The binder covers a mostly helical face of small ribosomal subunit protein uS15, from the Terrabacteria group, where exposed hydrophobic side chains lie alongside positively charged arginines. Every structure and effect described here is a computed prediction, untested by experiment.

Target: MALSKELKAQLVQEFGKNAKDTGSTTVQIAILTKEIDQLNAHLAKNIHDFHSSRSLLIKVGQRRSLINYLKKNDVAAYEEVANKLGFRR

Starting nanobody: QVQLVESGGGLVQAGGSLRLSCAASGRTSSIYLMAWFRQAPGKEREFVAAVNSDGETDYADSVKGRFTISRDNAKNTVFLQMNSLKPEDTAVYYCAALAVDYRGGRVTISDYWGQGTQVTVSS

Predicted structure:
Amino acid sequence: MALSKELKAQLVQEFGKNAKDTGSTTVQIAILTKEIDQLNAHLAKNIHDFHSSRSLLIKVGQRRSLINYLKKNDVAAYEEVANKLGFRR
Amino acid sequence: QVQLVESGGGLVQAGGSLRLSCAASGRTSSIYLMAWFRQAPGKEREFVAAVNSDGETDYADSVKGRFTISRDNAKNTVFLQMNSLKPEDTAVYYCAALAVDYRGGRVTISDYWGQGTQVTVSS
């Protein structure tokens, strides 16, 4: 489940420091969140798709690590990302 | 809600074996995938093995032939048998699960993670 180039560009613009900030932790969390949303929608109709289930777990684990990094090292960035993406932890 | 608790970690010499357990509690009937991940110091968390409710399994290439994942559905427990251990297998091992949840007629997929158990393989 790959994101469109347009959606990725929107996420970089919204969550990055500038239009070229494609690798920041906040951008990575945003990209992962949208990919996870797409996998969730797919799995809701195809629960026995083992490949997609494994991919979902990998991506949620990656996002959890990045979120924990922000909580530890940049609480303001974490709170902004959580608010924009709808997290409540 | 699902809670996962790992056990069985420890110190073992290279070439040895360990068996990890992950016990699930709570709304366990909704679990359709259980998996093991690991994270070594200074590295990203990586996939190790998974088993779904149909009994299908998958393994990371680095552990194929040495590790076996199995599931006891009656006890909602997943196991990781680790044989021929290498120092490179040293890591915190995490149990993970995916569950299907119904709320107000909606299908929700939730992920759950344990606290991790340390495995140390000495040469």

Residues are numbered sequentially along each chain, not by an antibody scheme. Swaps are always in the binder, and each design is compared with the reference, the best so far, initially the starting nanobody.

What does L33K/D54M, in CDR1 and CDR2, do? Predicted affinity falls sharply, and no reliable pose emerges. Binder Leu33 rests against target Phe50, Ser53 and Leu57, while binder Asp54 only grazes target His48. A charged lysine probably suits that largely nonpolar patch poorly, though the two swaps cannot be separated.

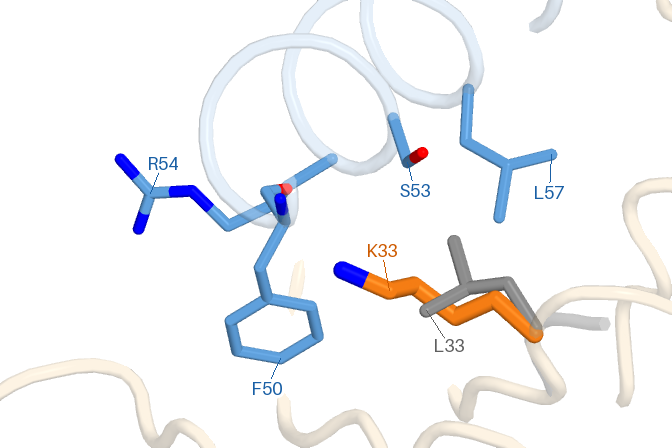
L33K, laid onto the earlier pose near target Phe50, Ser53 and Leu57, with the old side chain gray, the new one orange and target residues blue. In every panel, a dashed line is a polar contact in that particular model; a bond that most other predictions lack is treated as absent in the text.

How does E56R/D58Q, both in CDR2, fare? Predicted affinity rises. Binder Arg56 keeps glutamate's contact with target Phe50 and adds a hydrogen bond to the target's His48 backbone. Binder Gln58 trades a salt bridge with target Arg54 for hydrogen bonds to His51 and Arg54. Binder Tyr32 also gains a bond to target Ser53, while Leu33 leaves target Leu57. Removing two negative charges may help, but neither swap earns the credit alone. This design becomes the reference.

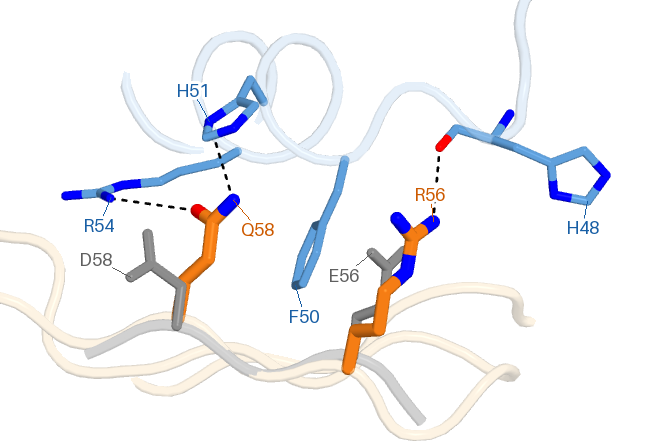
E56R and D58Q beside target His48, Phe50, His51 and Arg54.

What follows from Q58V/V107F, in CDR2 and CDR3? Predicted affinity is much lower. Binder Val58 touches target Phe50 and Arg54 but cannot make glutamine's hydrogen bonds, and binder Arg56 loses its backbone bond. Binder Phe107 extends valine's contact with target Ala44 to Leu43 and Ile47, yet that extra packing seems unable to offset the polar losses.

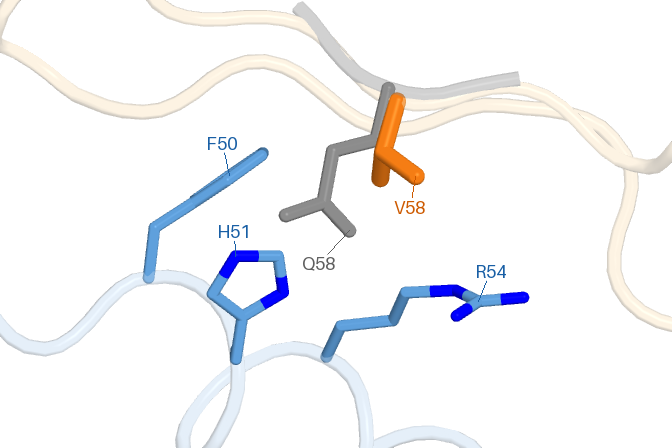
Q58V beside target Phe50, His51 and Arg54.

And A50I/V107M, in the same two loops? Predicted affinity falls. Binder Ile50 adds target Arg54 to its Phe50 contact, and binder Met107 adds target Ile47 to Ala44. However, binder Arg56 lets go of target His48, so the added bulk may shift the fit.

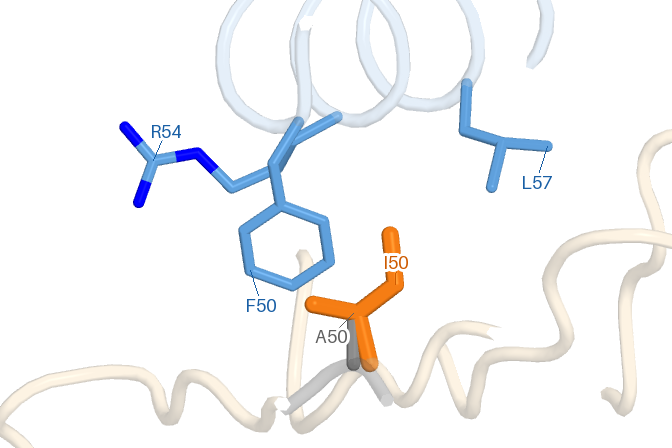
A50I beside target Phe50, Arg54 and Leu57.

Where does V51L/I109M, in CDR2 and CDR3, lead? To far lower predicted affinity. Binder Leu51 loses valine's faint touch on target Phe50. Binder Met109 keeps target Leu43 and Ile47 and reaches Asn40, while binder Tyr32 loses its hydrogen bond. These modest changes do not readily explain so large a fall.

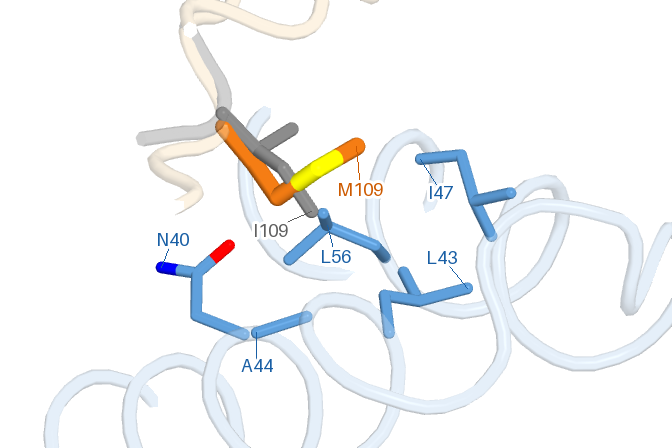
I109M beside target Asn40, Leu43 and Ile47.

What happens with L33A/T57I, in CDR1 and CDR2? Predicted affinity is lower. Binder Ala33 no longer reaches target Phe50, and Ile57 loses threonine's marginal contact with it. Elsewhere, binder Tyr32 moves its hydrogen bond from target Ser53 to the Ile47 backbone, and framework contacts shift. Alanine probably leaves a gap at the interface.

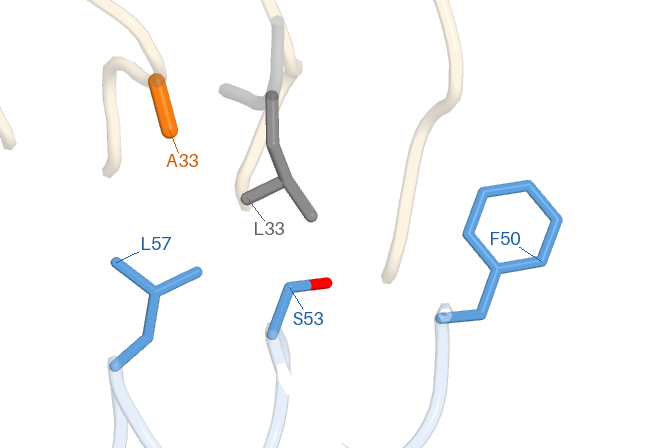
L33A beside target Phe50, Ser53 and Leu57.

How does the CDR1 pair Y32L/L33Q compare? Predicted affinity falls. Binder Leu32 touches target Ile47 and Phe50, and binder Gln33 takes over tyrosine's hydrogen bond to target Ser53. But binder positions 33, 50 and 56 all lose target Phe50, suggesting that the loosened grip on this ring matters.

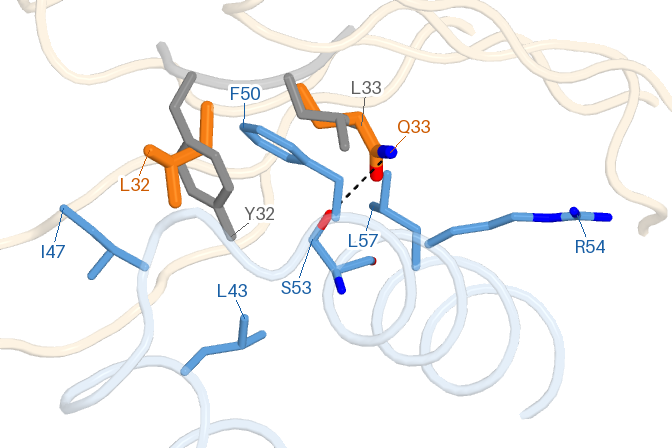
Y32L and L33Q beside target Ile47, Phe50 and Ser53.

What is the effect of Y32F/Y102R, in CDR1 and CDR3? Predicted affinity is about unchanged, so the reference stays. Binder Phe32 still lies against target Ile47 without bonding to Ser53, so tyrosine's hydroxyl appears dispensable. Binder position 102 stays peripheral, brushing target Ala44 instead of Ile47.

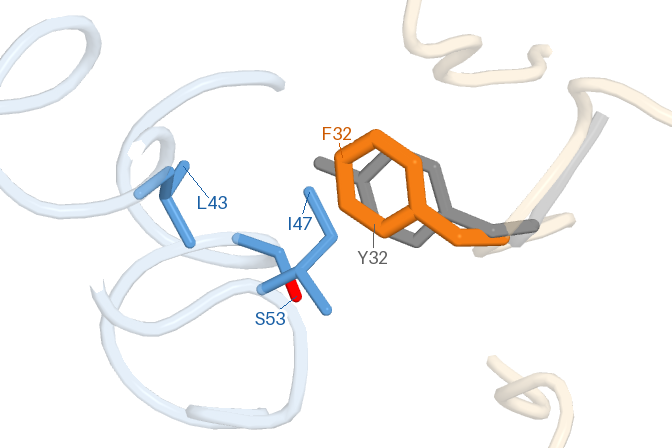
Y32F beside target Leu43, Ile47 and Ser53.

What about N52D/V107T, in CDR2 and CDR3? Predicted affinity holds roughly level, and neither swap is kept. Binder Asp52 still meets target Phe50, and binder Thr107 still meets target Ala44. Both preserve side-chain shape, which may be why the changed polarity is tolerated.

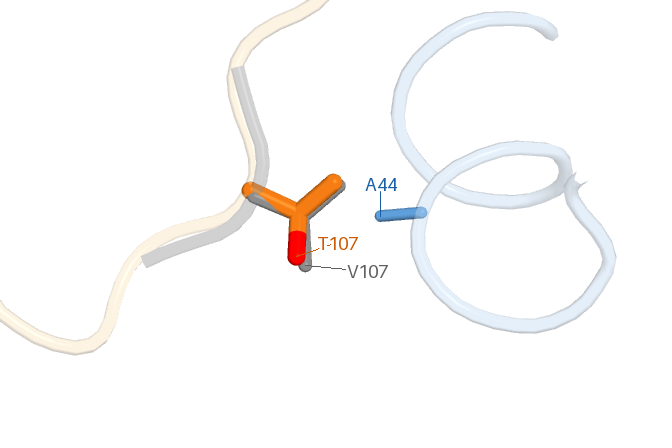
V107T beside target Ala44.

How does V51F/I109V, in those same loops, turn out? Predicted affinity falls steeply, with no dependable pose. Binder Val109 shortens a side chain that touches target Leu43 and Ile47. Binder Val51 hardly meets the target, so a large ring there might disturb the nanobody's own packing, as leucine might too.

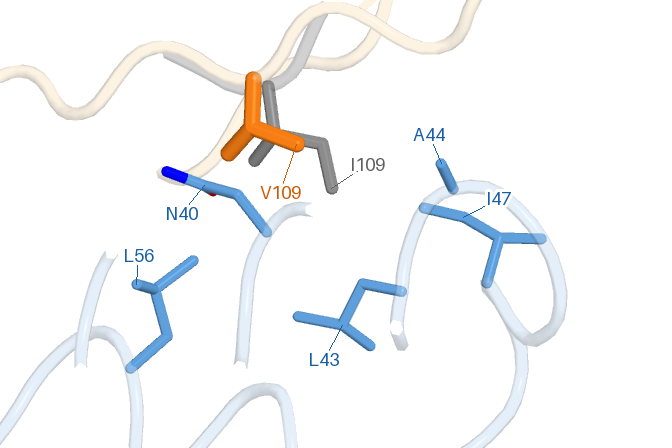
I109V, laid onto the earlier pose near target Leu43 and Ile47.

What comes of Y32G/Y102R, in CDR1 and CDR3? Predicted affinity is lower. Binder Gly32 gives up target Ile47 and Ser53, and Arg102 makes no lasting contact. Because Y102R is tolerated alongside Phe32, the fall points to glycine, probably through the missing ring or a more flexible loop.

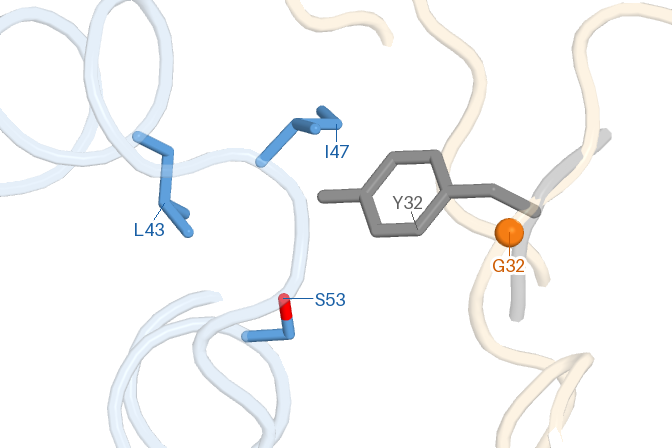
Y32G beside target Leu43, Ile47 and Ser53.

How about Y59Q/V100Y, in CDR2 and CDR3? Predicted affinity falls a long way. Binder position 59 stays clear of the target, and Tyr100 touches target Ile47 just as valine does. Binder Arg56 loses its bond to target His48, but the contacts leave the size of the fall unexplained.

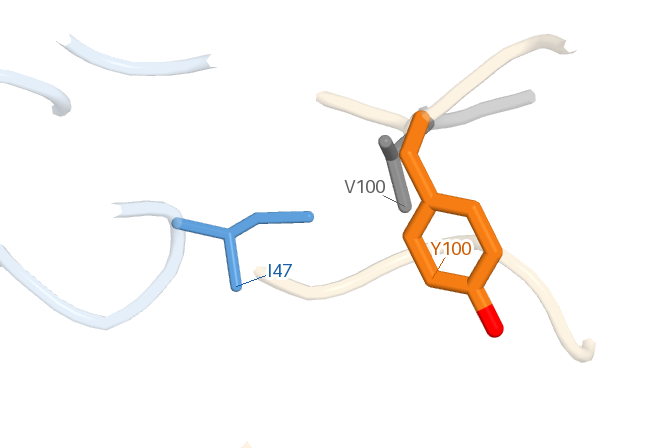
V100Y beside target Ile47.

What does L98Y/D111T do in CDR3? Predicted affinity is far lower, and the pose becomes uncertain. Binder Leu98 nestles against target Ser53, Leu56 and Leu57, where tyrosine may be too large. Binder Asp111 touches target Val60 and forms a salt bridge with Arg64, which neutral threonine cannot. Either could be responsible.

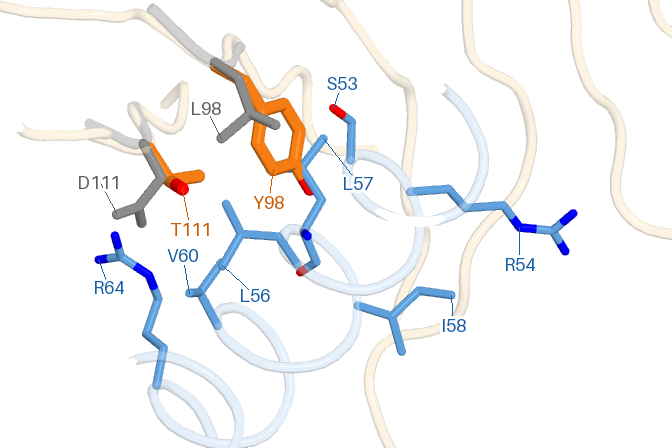
L98Y and D111T, laid onto the earlier pose near target Ser53, Leu56, Leu57, Val60 and Arg64.

What results from Q58D/I109V, in CDR2 and CDR3? Predicted affinity falls. Binder Asp58 exchanges glutamine's hydrogen bonds for the original salt bridge with target Arg54, and binder Arg56 releases target His48. Binder Val109 keeps target Leu43 but loses Ile47, so reduced hydrophobic packing may contribute.

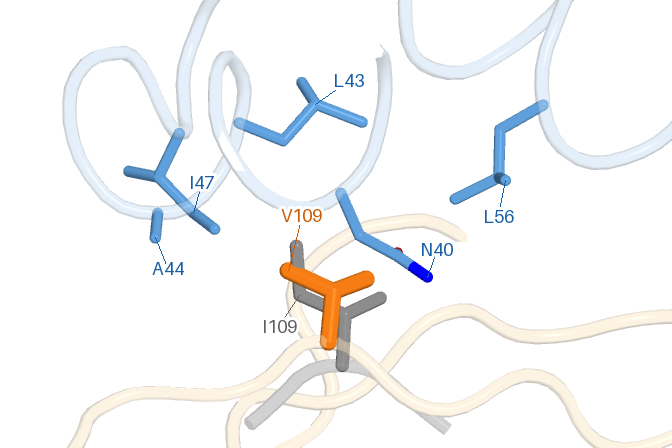
I109V beside target Leu43 and Ile47.

How does Y59Q/A96I, in CDR2 and CDR3, perform? Predicted affinity is much lower. Binder Gln59 gains a backbone hydrogen bond with target Arg54, but Ile96 loses alanine's contact with target Leu57 and merely skims Val60. Neighboring contacts rearrange, suggesting crowding. Y59Q features in both this steep fall and the one with V100Y, so it may share the blame.

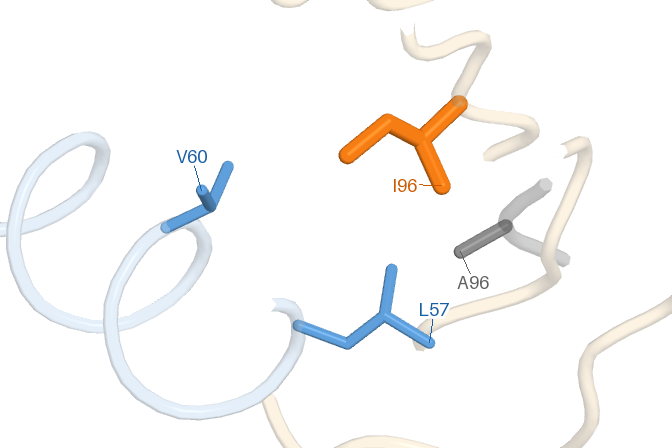
A96I beside target Leu57 and Val60.

What happens with L33F/Q58D, in CDR1 and CDR2? Predicted affinity is higher. Where binder Leu33 touches only target Phe50, Phe33 spans Phe50, Ser53, Arg54 and Leu57. Binder Asp58 again pairs with target Arg54, and binder Arg56 loses its backbone bond. Since Q58D also appears in a poorer design, the broad aromatic ring is the likelier source of the gain, though it is not tested alone. This design becomes the reference.

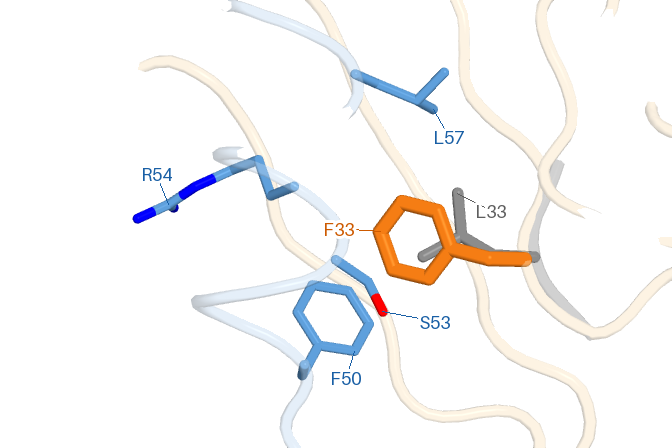
L33F beside target Phe50, Ser53, Arg54 and Leu57.

What does the CDR3 pair L98I/D111E bring? Predicted affinity falls. Binder Ile98 keeps leucine's partners. The longer Glu111 lies against target Leu56, Leu57 and Val60 and forfeits the salt bridge with Arg64, which now has the binder's like-charged Arg45 nearby. Binder Ile109 also loses target Ile47. Poorer charge pairing is a plausible cause.

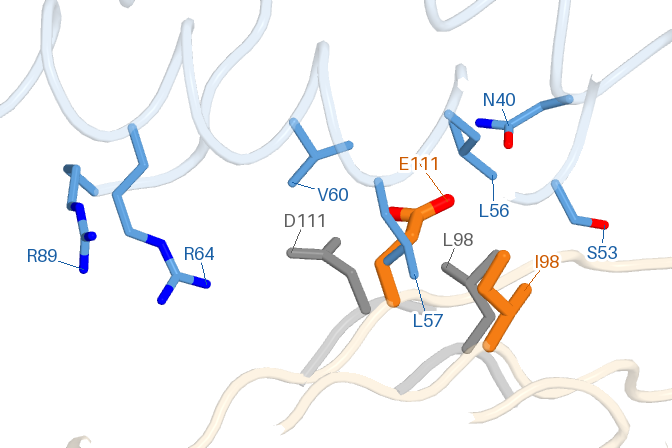
L98I and D111E beside target Ser53, Leu56, Leu57, Val60 and Arg64.

The best design overall therefore carries L33F/E56R, with binder position 58 back at aspartate. Its predicted affinity is far higher than the starting nanobody's, and its modelled interface is moderately confident.

Final nanobody: QVQLVESGGGLVQAGGSLRLSCAASGRTSSIYFMAWFRQAPGKEREFVAAVNSDGRTDYADSVKGRFTISRDNAKNTVFLQMNSLKPEDTAVYYCAALAVDYRGGRVTISDYWGQGTQVTVSS

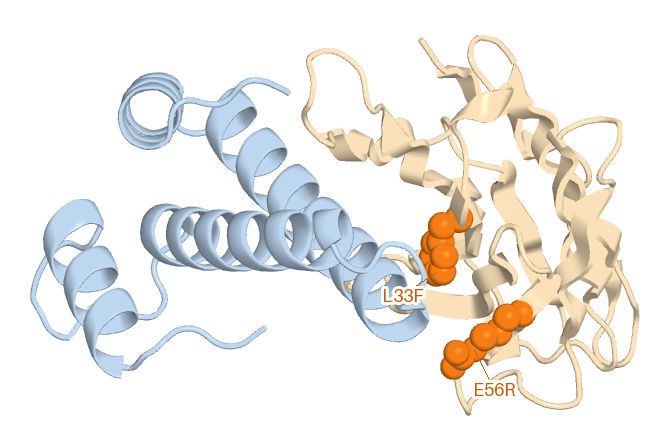
The final complex, with the target pale blue, the binder pale orange and side chains that differ from the start as orange spheres.

So what does this target want? The predictions favor close hydrophobic cover, led by binder Phe33 over target Phe50 and Leu57, Leu98 against target Leu56 and Leu57, and Ile109 against target Leu43 and Ile47. An aromatic ring at binder position 32, tyrosine or phenylalanine, and Val100 also cover target Ile47. Framework Phe37, Phe47 and Trp113, never varied, extend the packing along the helix.

Among polar residues, the predictions favor binder Asp111 opposite target Arg64, aspartate or glutamine at binder position 58 opposite target Arg54, and binder Arg56 beside target Phe50. They disfavor tiny side chains at binder position 32, small or polar ones at 33, extra bulk at 50, 51, 96, 98, 100 or 107, and replacing Tyr59, Ile109 or Asp111. Because the swaps come in pairs, most of these preferences remain inferences.